Interviewer: An arginine on a target helix meets three residues of the antibody's light chain at once. The target is the energy transducer TonB from Sphingomonadaceae, and the binder is an Fv.

The target sequence is: MMKARHYYLSAIAALGALGIASPGQAADAAFEAKVVKLVTAFYSYPRSAELRQEEGRARVRIVIAGSGKPVSIELVESTGSQILDREAVRIPTKVGTYPAPPGGSAYTIIVPIRWKIS

The starting design is: VH: QVQLQQPGADLVRPGVSVKLSCKASGYTFTDDEMNWVKQRPGQGLEWIGMIDPKKGRVRLSQKFKDKATLTVDKSSSTAYMQLSSPTSEDSAVYYCARMDDETLLLDYWGQGTLVTVSA VL: DIVLTQSPASLTVSLGQRATISCRASKSLVEDGNNYLEWYQQKPGQPPKLLIYRASILASGIPARFSGSGSRTDFTLTINPVEADDVATYYCQQSLRLPLTFGGGTKLEIK

Co-folded model of the target and the binder:
């Protein structure tokens, strides 16, 4: 049976009404999509949270060095569950090495991770 | 002393919904999820679903999503399961079972209600 | 859903002998170093009674002649020595994921 799981992509800067065409923004969006895909592959619902029907949304800040090595992984929005908050940090940690960011310098992305029952 | 009290039997006409009760005592009702389990005569056990009595949140197995409705009455410490549109396939013993929040085990069970759906 | 397959479906042993009941899961029942498999005893007209949890831990009040072993996907309930009071049907159950699922049961009879 499929568990209720959701991932939410965040943190893309708006380029709206200024009319700015940006190849750098296309590269950033492509890189961020790859990061989200890698994080999503390690999504899991911890047993004790599922059985207690705990849910929530975390936001996790990931800083990725130019080499693709994660420099930091920090919880910036709690789910309200200690178990889910721990998993929120563990999921991006399981990725290991990320793709190298565009531009060759450290890159910060905020990834939302959502656990939902039903 | 934890106890889950269920009526021993219920005779039900086909198509007439039935609401089964499970009255809890000996613990704080809202601390632990209440589970429901079906057992047809001579057959094994099937988990129907669970309800969190504090928030009313329900999880049902897919097989029972259109068959069972789980509710609670906090003031009487009673869990309910309603069977919609009963057929002969719903004739079974139905148990309530407490899932202890710390251990996540089904540690106390009611005696079960035998539901017989008459032809 | 995680499928649990018990064998044998029925078992006849003499008093004082060893009874061994097998449960196989369709996927590993391990999370964080624990095997989330329970064993229950059910006598006719009674609800199931918890015997063993997390594959090998005796529930409160259960005699030491009951034991559980195994890991990941393969689990065993052992009753040694078998006593007259042990005539019952035995079920394994996984508590790793919802929906909770049960094995098909093993009926123990005494010769």

What surrounds that arginine?

Designer: It is Arg47, and the site continues through Glu50, Leu51, Arg52, Gln53 and Glu55. Binder residues are labelled heavy or light, unlabelled ones are the target's, and numbering is sequential along each chain. Every structure, gain, loss and tie here is computed rather than measured. Each variant is compared with the reference, the best design so far.

Interviewer: Heavy Arg57 contacts Gln53 and Glu55, heavy Met99 lies against Leu51, heavy Asp101 pairs with Arg52, and light Arg97 holds Tyr45 and Glu50. If the starting design acquires heavy Arg57Ile/Met99Ser/Asp101Tyr and light Arg97Ala, which way does binding move?

Designer: Sharply downward, the prediction says, with no reliable bound structure. Removing charged partners across the site probably hurts, though no substitution can be singled out.

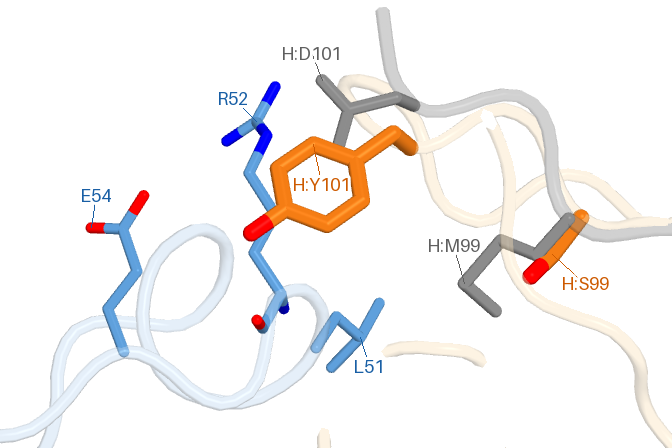
Heavy Asp101Tyr/Met99Ser overlaid on the earlier pose near Leu51, Arg52 and Glu54, with old side chains gray, new ones orange and target residues blue. Dashes in these pictures mark polar contacts in a single prediction; some don't hold up in repeat predictions, and the text doesn't count them.

Interviewer: Light Glu31 in CDR-L1 hydrogen-bonds to the Arg47 backbone, and light Leu98 in CDR-L3 covers Glu50 and Leu51. Would light Glu31Asp/Leu98Asn outcompete the reference?

Designer: No, it is predicted to lose badly, and its placement is uncertain. Aspartate may fall short of the backbone, and asparagine may be too polar for Leu51.

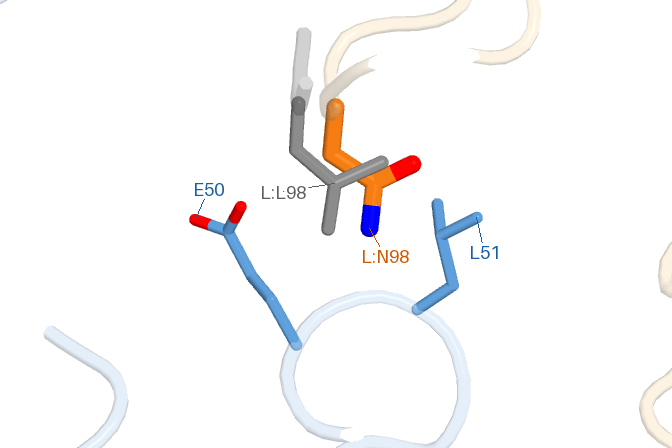
Light Leu98Asn beside Glu50 and Leu51.

Interviewer: In CDR-H3, heavy Asp101 forms a salt bridge with Arg52, while heavy Leu104 nestles among Arg47, Ser48, Leu51 and Arg52. Could heavy Asp101Asn/Leu104Val cost some grip?

Designer: Yes, the modelled grip loosens greatly. Without a trustworthy structure, I can only suspect the lost charge, valine's shorter reach, or both.

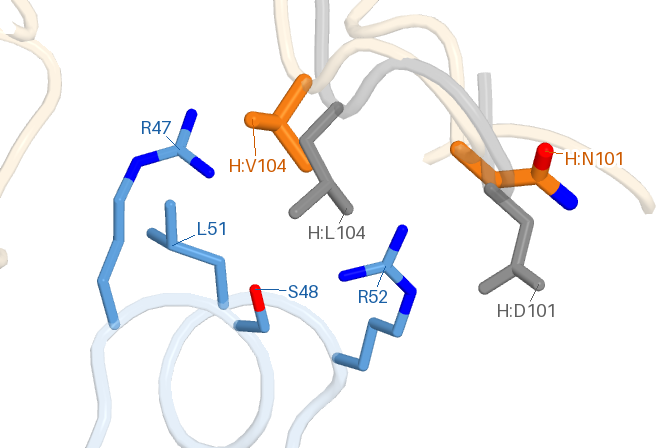
Heavy Asp101Asn/Leu104Val with Arg47, Ser48, Leu51 and Arg52.

Interviewer: Heavy Ile51 grazes Gln53, heavy Arg59 pairs with Glu50, and light Tyr36 and light Ser95 meet Arg47. Describe the change in predicted affinity from heavy Ile51Val/Arg59Leu with light Tyr36Asp/Ser95Tyr.

Designer: Predicted affinity falls steeply, and no clear arrangement emerges. Removing one aromatic ring and adding another might disrupt the fit around Arg47.

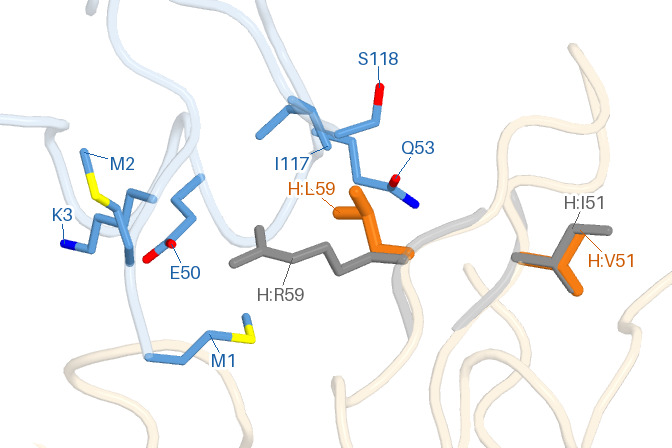
Heavy Ile51Val/Arg59Leu overlaid on the earlier pose near Glu50, Gln53 and Ile117.

Interviewer: Heavy Met50 in CDR-H2 rests against Gln53. Would heavy Met50Tyr be a gain or a loss?

Designer: A large predicted loss from this substitution alone. The new contacts are uncertain, but a rigid ring may not fit where flexible methionine does.

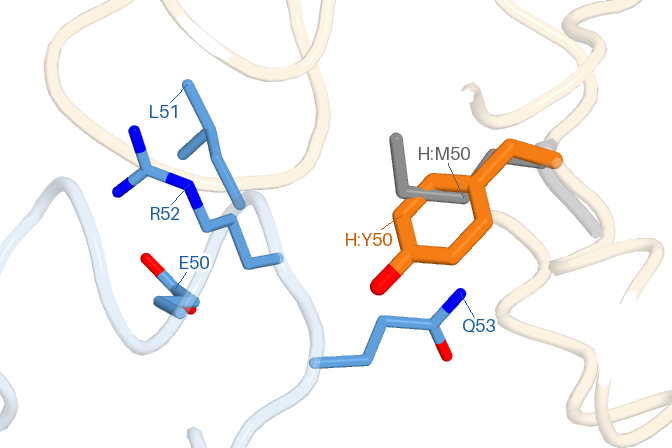
Heavy Met50Tyr overlaid on the earlier pose near Glu50, Leu51, Arg52 and Gln53.

Interviewer: Heavy Glu33 in CDR-H1 touches Arg52 and hydrogen-bonds to Gln53, while heavy Arg57 engages Gln53 and Glu55. Suppose the reference acquires heavy Glu33Ser/Arg57Lys. Where does binding go?

Designer: Upward in the prediction, making this the reference. Lysine keeps the Gln53 hydrogen bonds and Glu55 salt bridge, while serine makes no lasting contact. The contacts don't explain the gain, though glutamate may have been costly to bury.

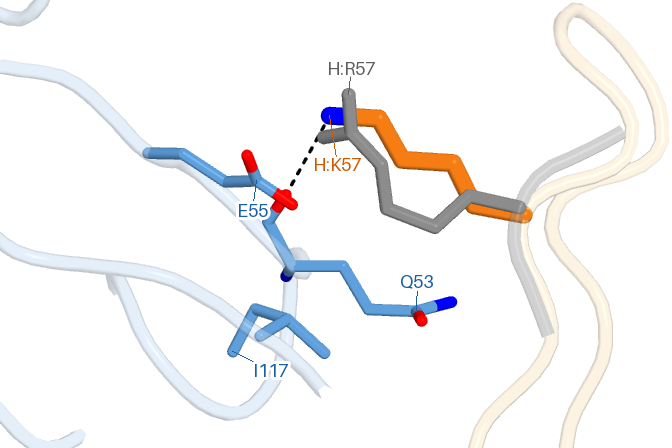
Heavy Arg57Lys with Gln53, Glu55 and Ile117.

Interviewer: Heavy Met50 meets Gln53, heavy Glu102 brushes Arg52, light Asp32 pairs with Arg90, and light Leu98 covers Glu50 and Leu51. Would heavy Met50His/Glu102Tyr with light Asp32Gln/Leu98Tyr beat the reference?

Designer: No, it is expected to trail far behind, with no dependable structure. Rings at heavy 50 and light 98 could crowd the interface, but the effects cannot be separated.

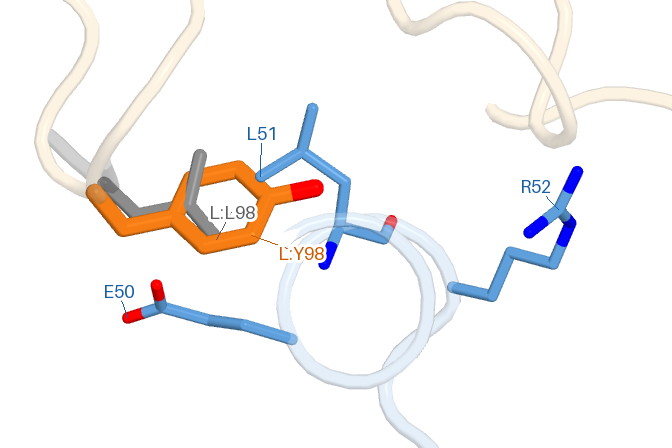
Light Leu98Tyr overlaid on the earlier pose near Glu50, Leu51 and Arg52.

Interviewer: Heavy Val58 hardly reaches Gln53. Light Arg97 bonds to the Tyr45 backbone, leans on Arg47 and pairs with Glu50. Could heavy Val58Asp with light Arg97Phe weaken the hold?

Designer: Yes, the predicted hold weakens severely, leaving the binding geometry unresolved. Phenylalanine cannot supply arginine's polar bonds, and aspartate might unsettle CDR-H2.

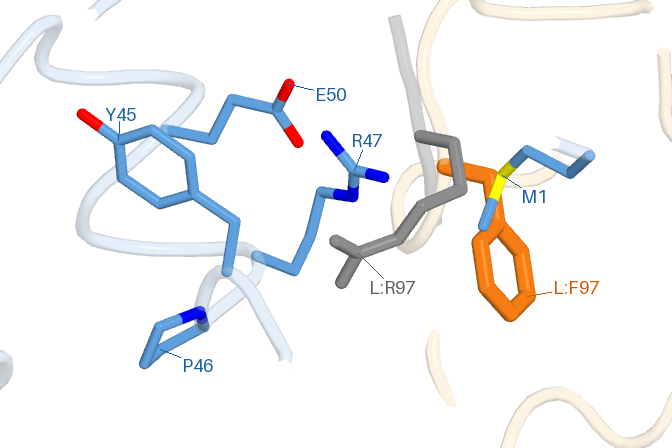
Light Arg97Phe with Tyr45, Pro46, Arg47 and Glu50.

Interviewer: Heavy Ser33 has no consistent target partner. What does heavy Ser33Gln do to predicted affinity?

Designer: It rises, and this variant becomes the reference. Glutamine hydrogen-bonds to Gln53 and the Leu51 backbone, while heavy Arg59 gains a backbone hydrogen bond to Gln53 and contact with Ile117. Glutamine probably suits this spot because it has glutamate's reach without the charge, and can donate hydrogen bonds.

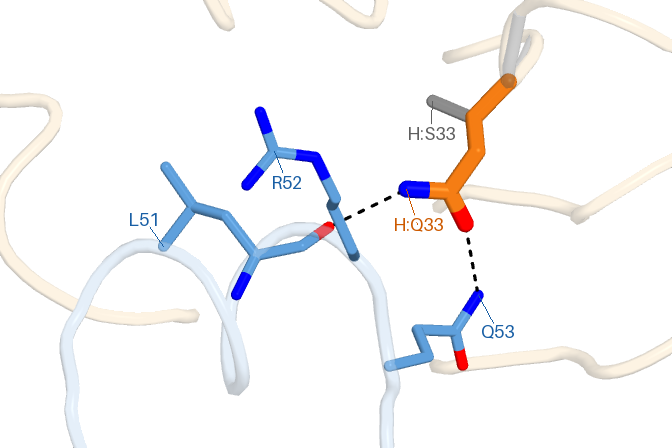
Heavy Ser33Gln with Leu51, Arg52 and Gln53, the old binder overlaid on the new pose.

Interviewer: Heavy Glu102 skims Arg52, and light Leu96 skims Arg47, Glu50 and Leu51. Is heavy Glu102Lys with light Leu96Val a gain or a loss?

Designer: Neither, as computed, so the reference stays. Both new side chains remain at the fringe of the same residues, which may be why even a charge reversal matters little.

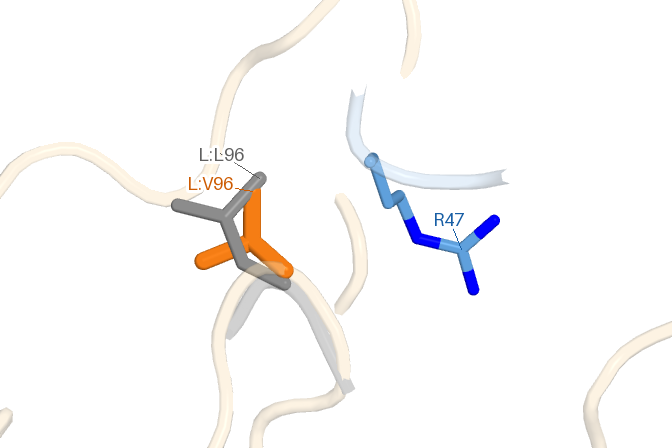
Light Leu96Val beside Arg47.

Interviewer: Heavy Ile51 just reaches Gln53, and heavy Leu104 sits against Arg47, Ser48, Leu51 and Arg52. If the reference takes on heavy Ile51Val/Leu104Ala, which way does binding move?

Designer: Far downward in the model, and the binder sits differently. Alanine keeps Arg47 and Leu51 but loses Ser48 and Arg52, while valine has no stable contact. Losing leucine's bulk is the likelier cause, though it is not isolated.

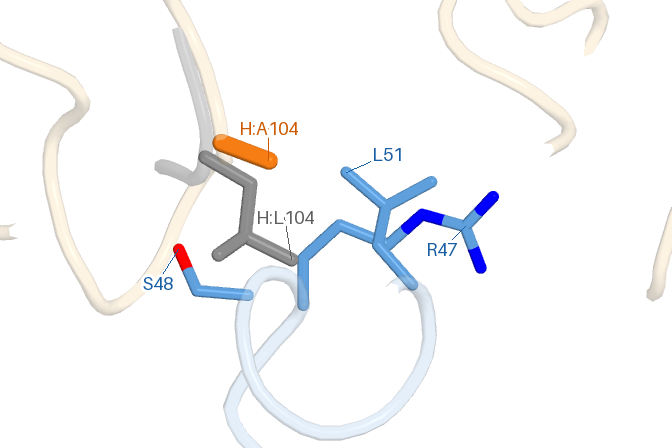
Heavy Leu104Ala with Arg47, Ser48 and Leu51, the old binder overlaid on the new pose.

Interviewer: Light Ser95 hydrogen-bonds to Arg47, and heavy Glu102 lies at the edge of Arg52. Would heavy Glu102Lys with light Ser95Asp outcompete the reference?

Designer: Plausibly not; they are predicted to be evenly matched, and the reference stands. Aspartate keeps the backbone hydrogen bond and forms a salt bridge with Arg47, while lysine stays peripheral. The cost of stripping water from aspartate may offset the new attraction.

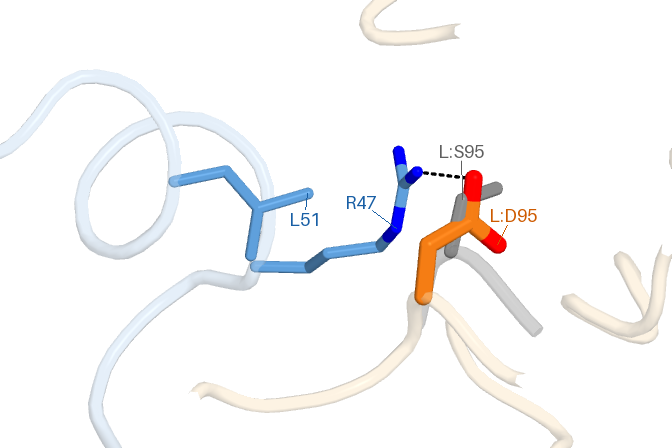
Light Ser95Asp with Arg47 and Leu51.

Interviewer: Light Arg97 in CDR-L3 contacts the Tyr45 backbone, Arg47 and Glu50. Could light Arg97Gln cost some grip?

Designer: Yes, the computed grip loosens. Glutamine only grazes Glu50 and Leu51, although heavy Arg59 picks up Ser118. A shorter, neutral side chain apparently cannot replace the salt bridge and the bond to Tyr45.

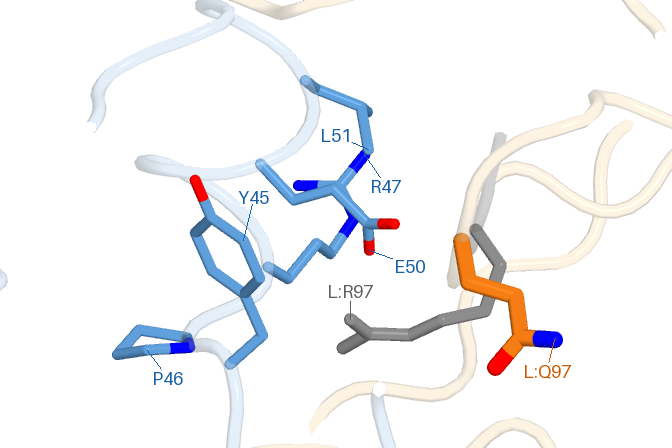
Light Arg97Gln with Tyr45, Arg47, Glu50 and Leu51.

Interviewer: Heavy Arg59 now contacts Gln53 and Ile117, light Ser95 bonds to Arg47, and heavy Glu102 and light Leu96 are peripheral. How does predicted affinity respond to heavy Arg59Thr/Glu102Lys with light Ser95Asp/Leu96Val?

Designer: It rises, and all four substitutions enter the reference. Threonine keeps arginine's contacts and adds a side-chain hydrogen bond to Gln53. Light Asp95 pairs with Arg47, and light Leu98 gains a backbone hydrogen bond to Glu50. The other three substitutions look neutral in earlier pairings, which points toward threonine, but the combination may matter.

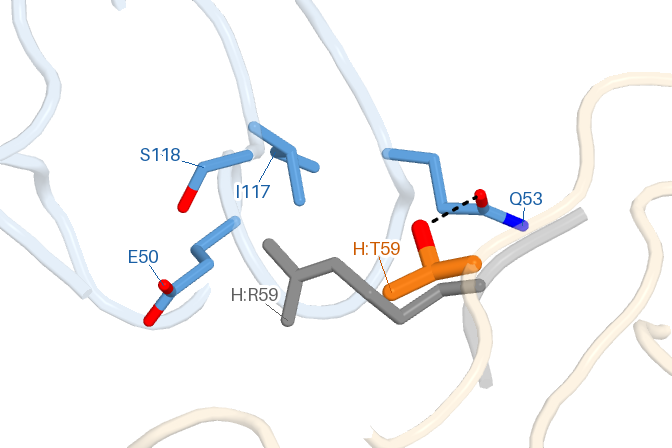
Heavy Arg59Thr with Glu50, Gln53, Ile117 and Ser118.

Interviewer: Light Arg97 still links the Tyr45 backbone and Glu50. Would light Arg97Tyr be a gain or a loss?

Designer: A predicted loss. Tyrosine gives up both links and lies against Lys3. Heavy Met50 gains contact with Leu51, and light Leu98 with Ile117, but this packing seems not to repay the missing polar bonds.

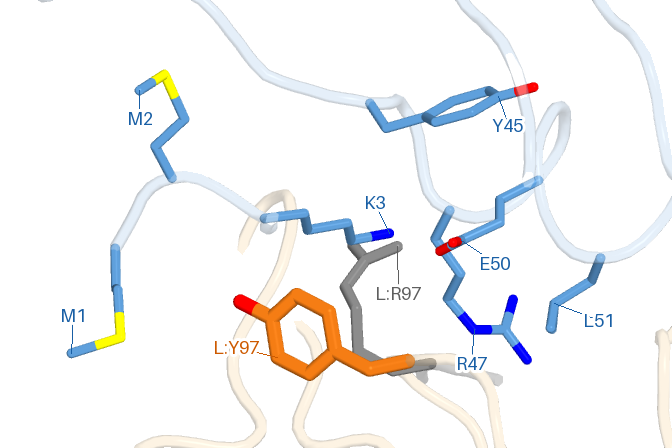
Light Arg97Tyr with Lys3, Tyr45, Arg47 and Glu50.

Interviewer: Heavy Leu104 lies along Arg47, Ser48, Leu51 and Arg52, and light Leu98 meets Glu50 and Leu51. Were the reference to acquire heavy Leu104Glu and light Leu98Lys, where would binding go?

Designer: Steeply downward, by the prediction, with no convincing complex. Both substitutions put charge beside Leu51, which probably needs nonpolar neighbours.

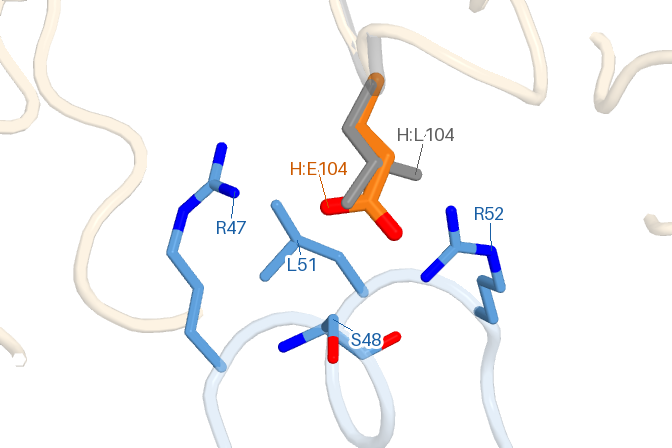
Heavy Leu104Glu overlaid on the earlier pose near Arg47, Ser48, Leu51 and Arg52.

Interviewer: Heavy Lys57 contacts Gln53 and pairs with Glu55, while heavy Asp101 pairs with Arg52. Would heavy Lys57Tyr/Asp101Gln win against the reference?

Designer: No, it is expected to lose. Both positions keep their backbone hydrogen bonds but forfeit their salt bridges, the likely cause. Tyrosine rests against Gln53 and Glu55, heavy Met50 gains Leu51, and heavy Lys65 in the framework loses its bond to the Ser118 backbone.

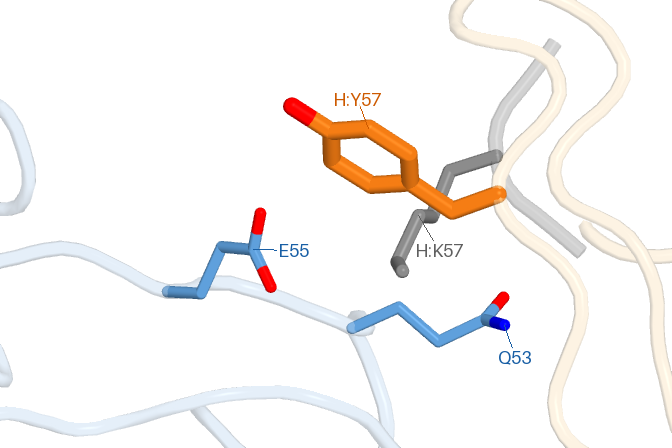
Heavy Lys57Tyr with Gln53 and Glu55.

Interviewer: Which design comes out best overall?

Designer: The one carrying heavy Glu33Gln/Arg57Lys/Arg59Thr/Glu102Lys and light Ser95Asp/Leu96Val. It is predicted to bind far better than the starting design, with a confidently modelled interface.

Its sequence is: VH: QVQLQQPGADLVRPGVSVKLSCKASGYTFTDDQMNWVKQRPGQGLEWIGMIDPKKGKVTLSQKFKDKATLTVDKSSSTAYMQLSSPTSEDSAVYYCARMDDKTLLLDYWGQGTLVTVSA VL: DIVLTQSPASLTVSLGQRATISCRASKSLVEDGNNYLEWYQQKPGQPPKLLIYRASILASGIPARFSGSGSRTDFTLTINPVEADDVATYYCQQDVRLPLTFGGGTKLEIK

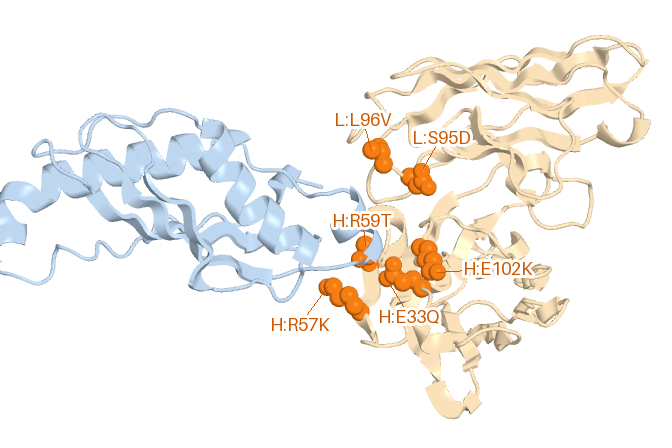
The whole final complex, with the target pale blue, the binder pale orange and side chains that differ from the start as orange spheres.

Interviewer: What does this target want from a binder?

Designer: The predictions favor nonpolar cover for Leu51, ringed by matched charges. Heavy Leu104 and light Leu98 provide the cover. Light Arg97 pairs with Glu50, heavy Asp101 with Arg52, and heavy Lys57 with Glu55. The case for light Arg97 is clearest, since replacing it alone with glutamine or tyrosine lowers predicted affinity.

Around Gln53, they favor neutral hydrogen-bonding side chains, heavy Gln33 and heavy Thr59, beside flexible heavy Met50. Arg47 is held by light Glu31, light Tyr36 and light Asp95, though serine seems about as good at that last position. Heavy 102 and light 96 lie at the rim and tolerate lysine and valine respectively.

The predictions argue against a bulky ring at heavy 50 and against trading those salt bridges for packing. They also disfavor shrinking either leucine over Leu51 or making it polar, although that evidence comes only from combined substitutions.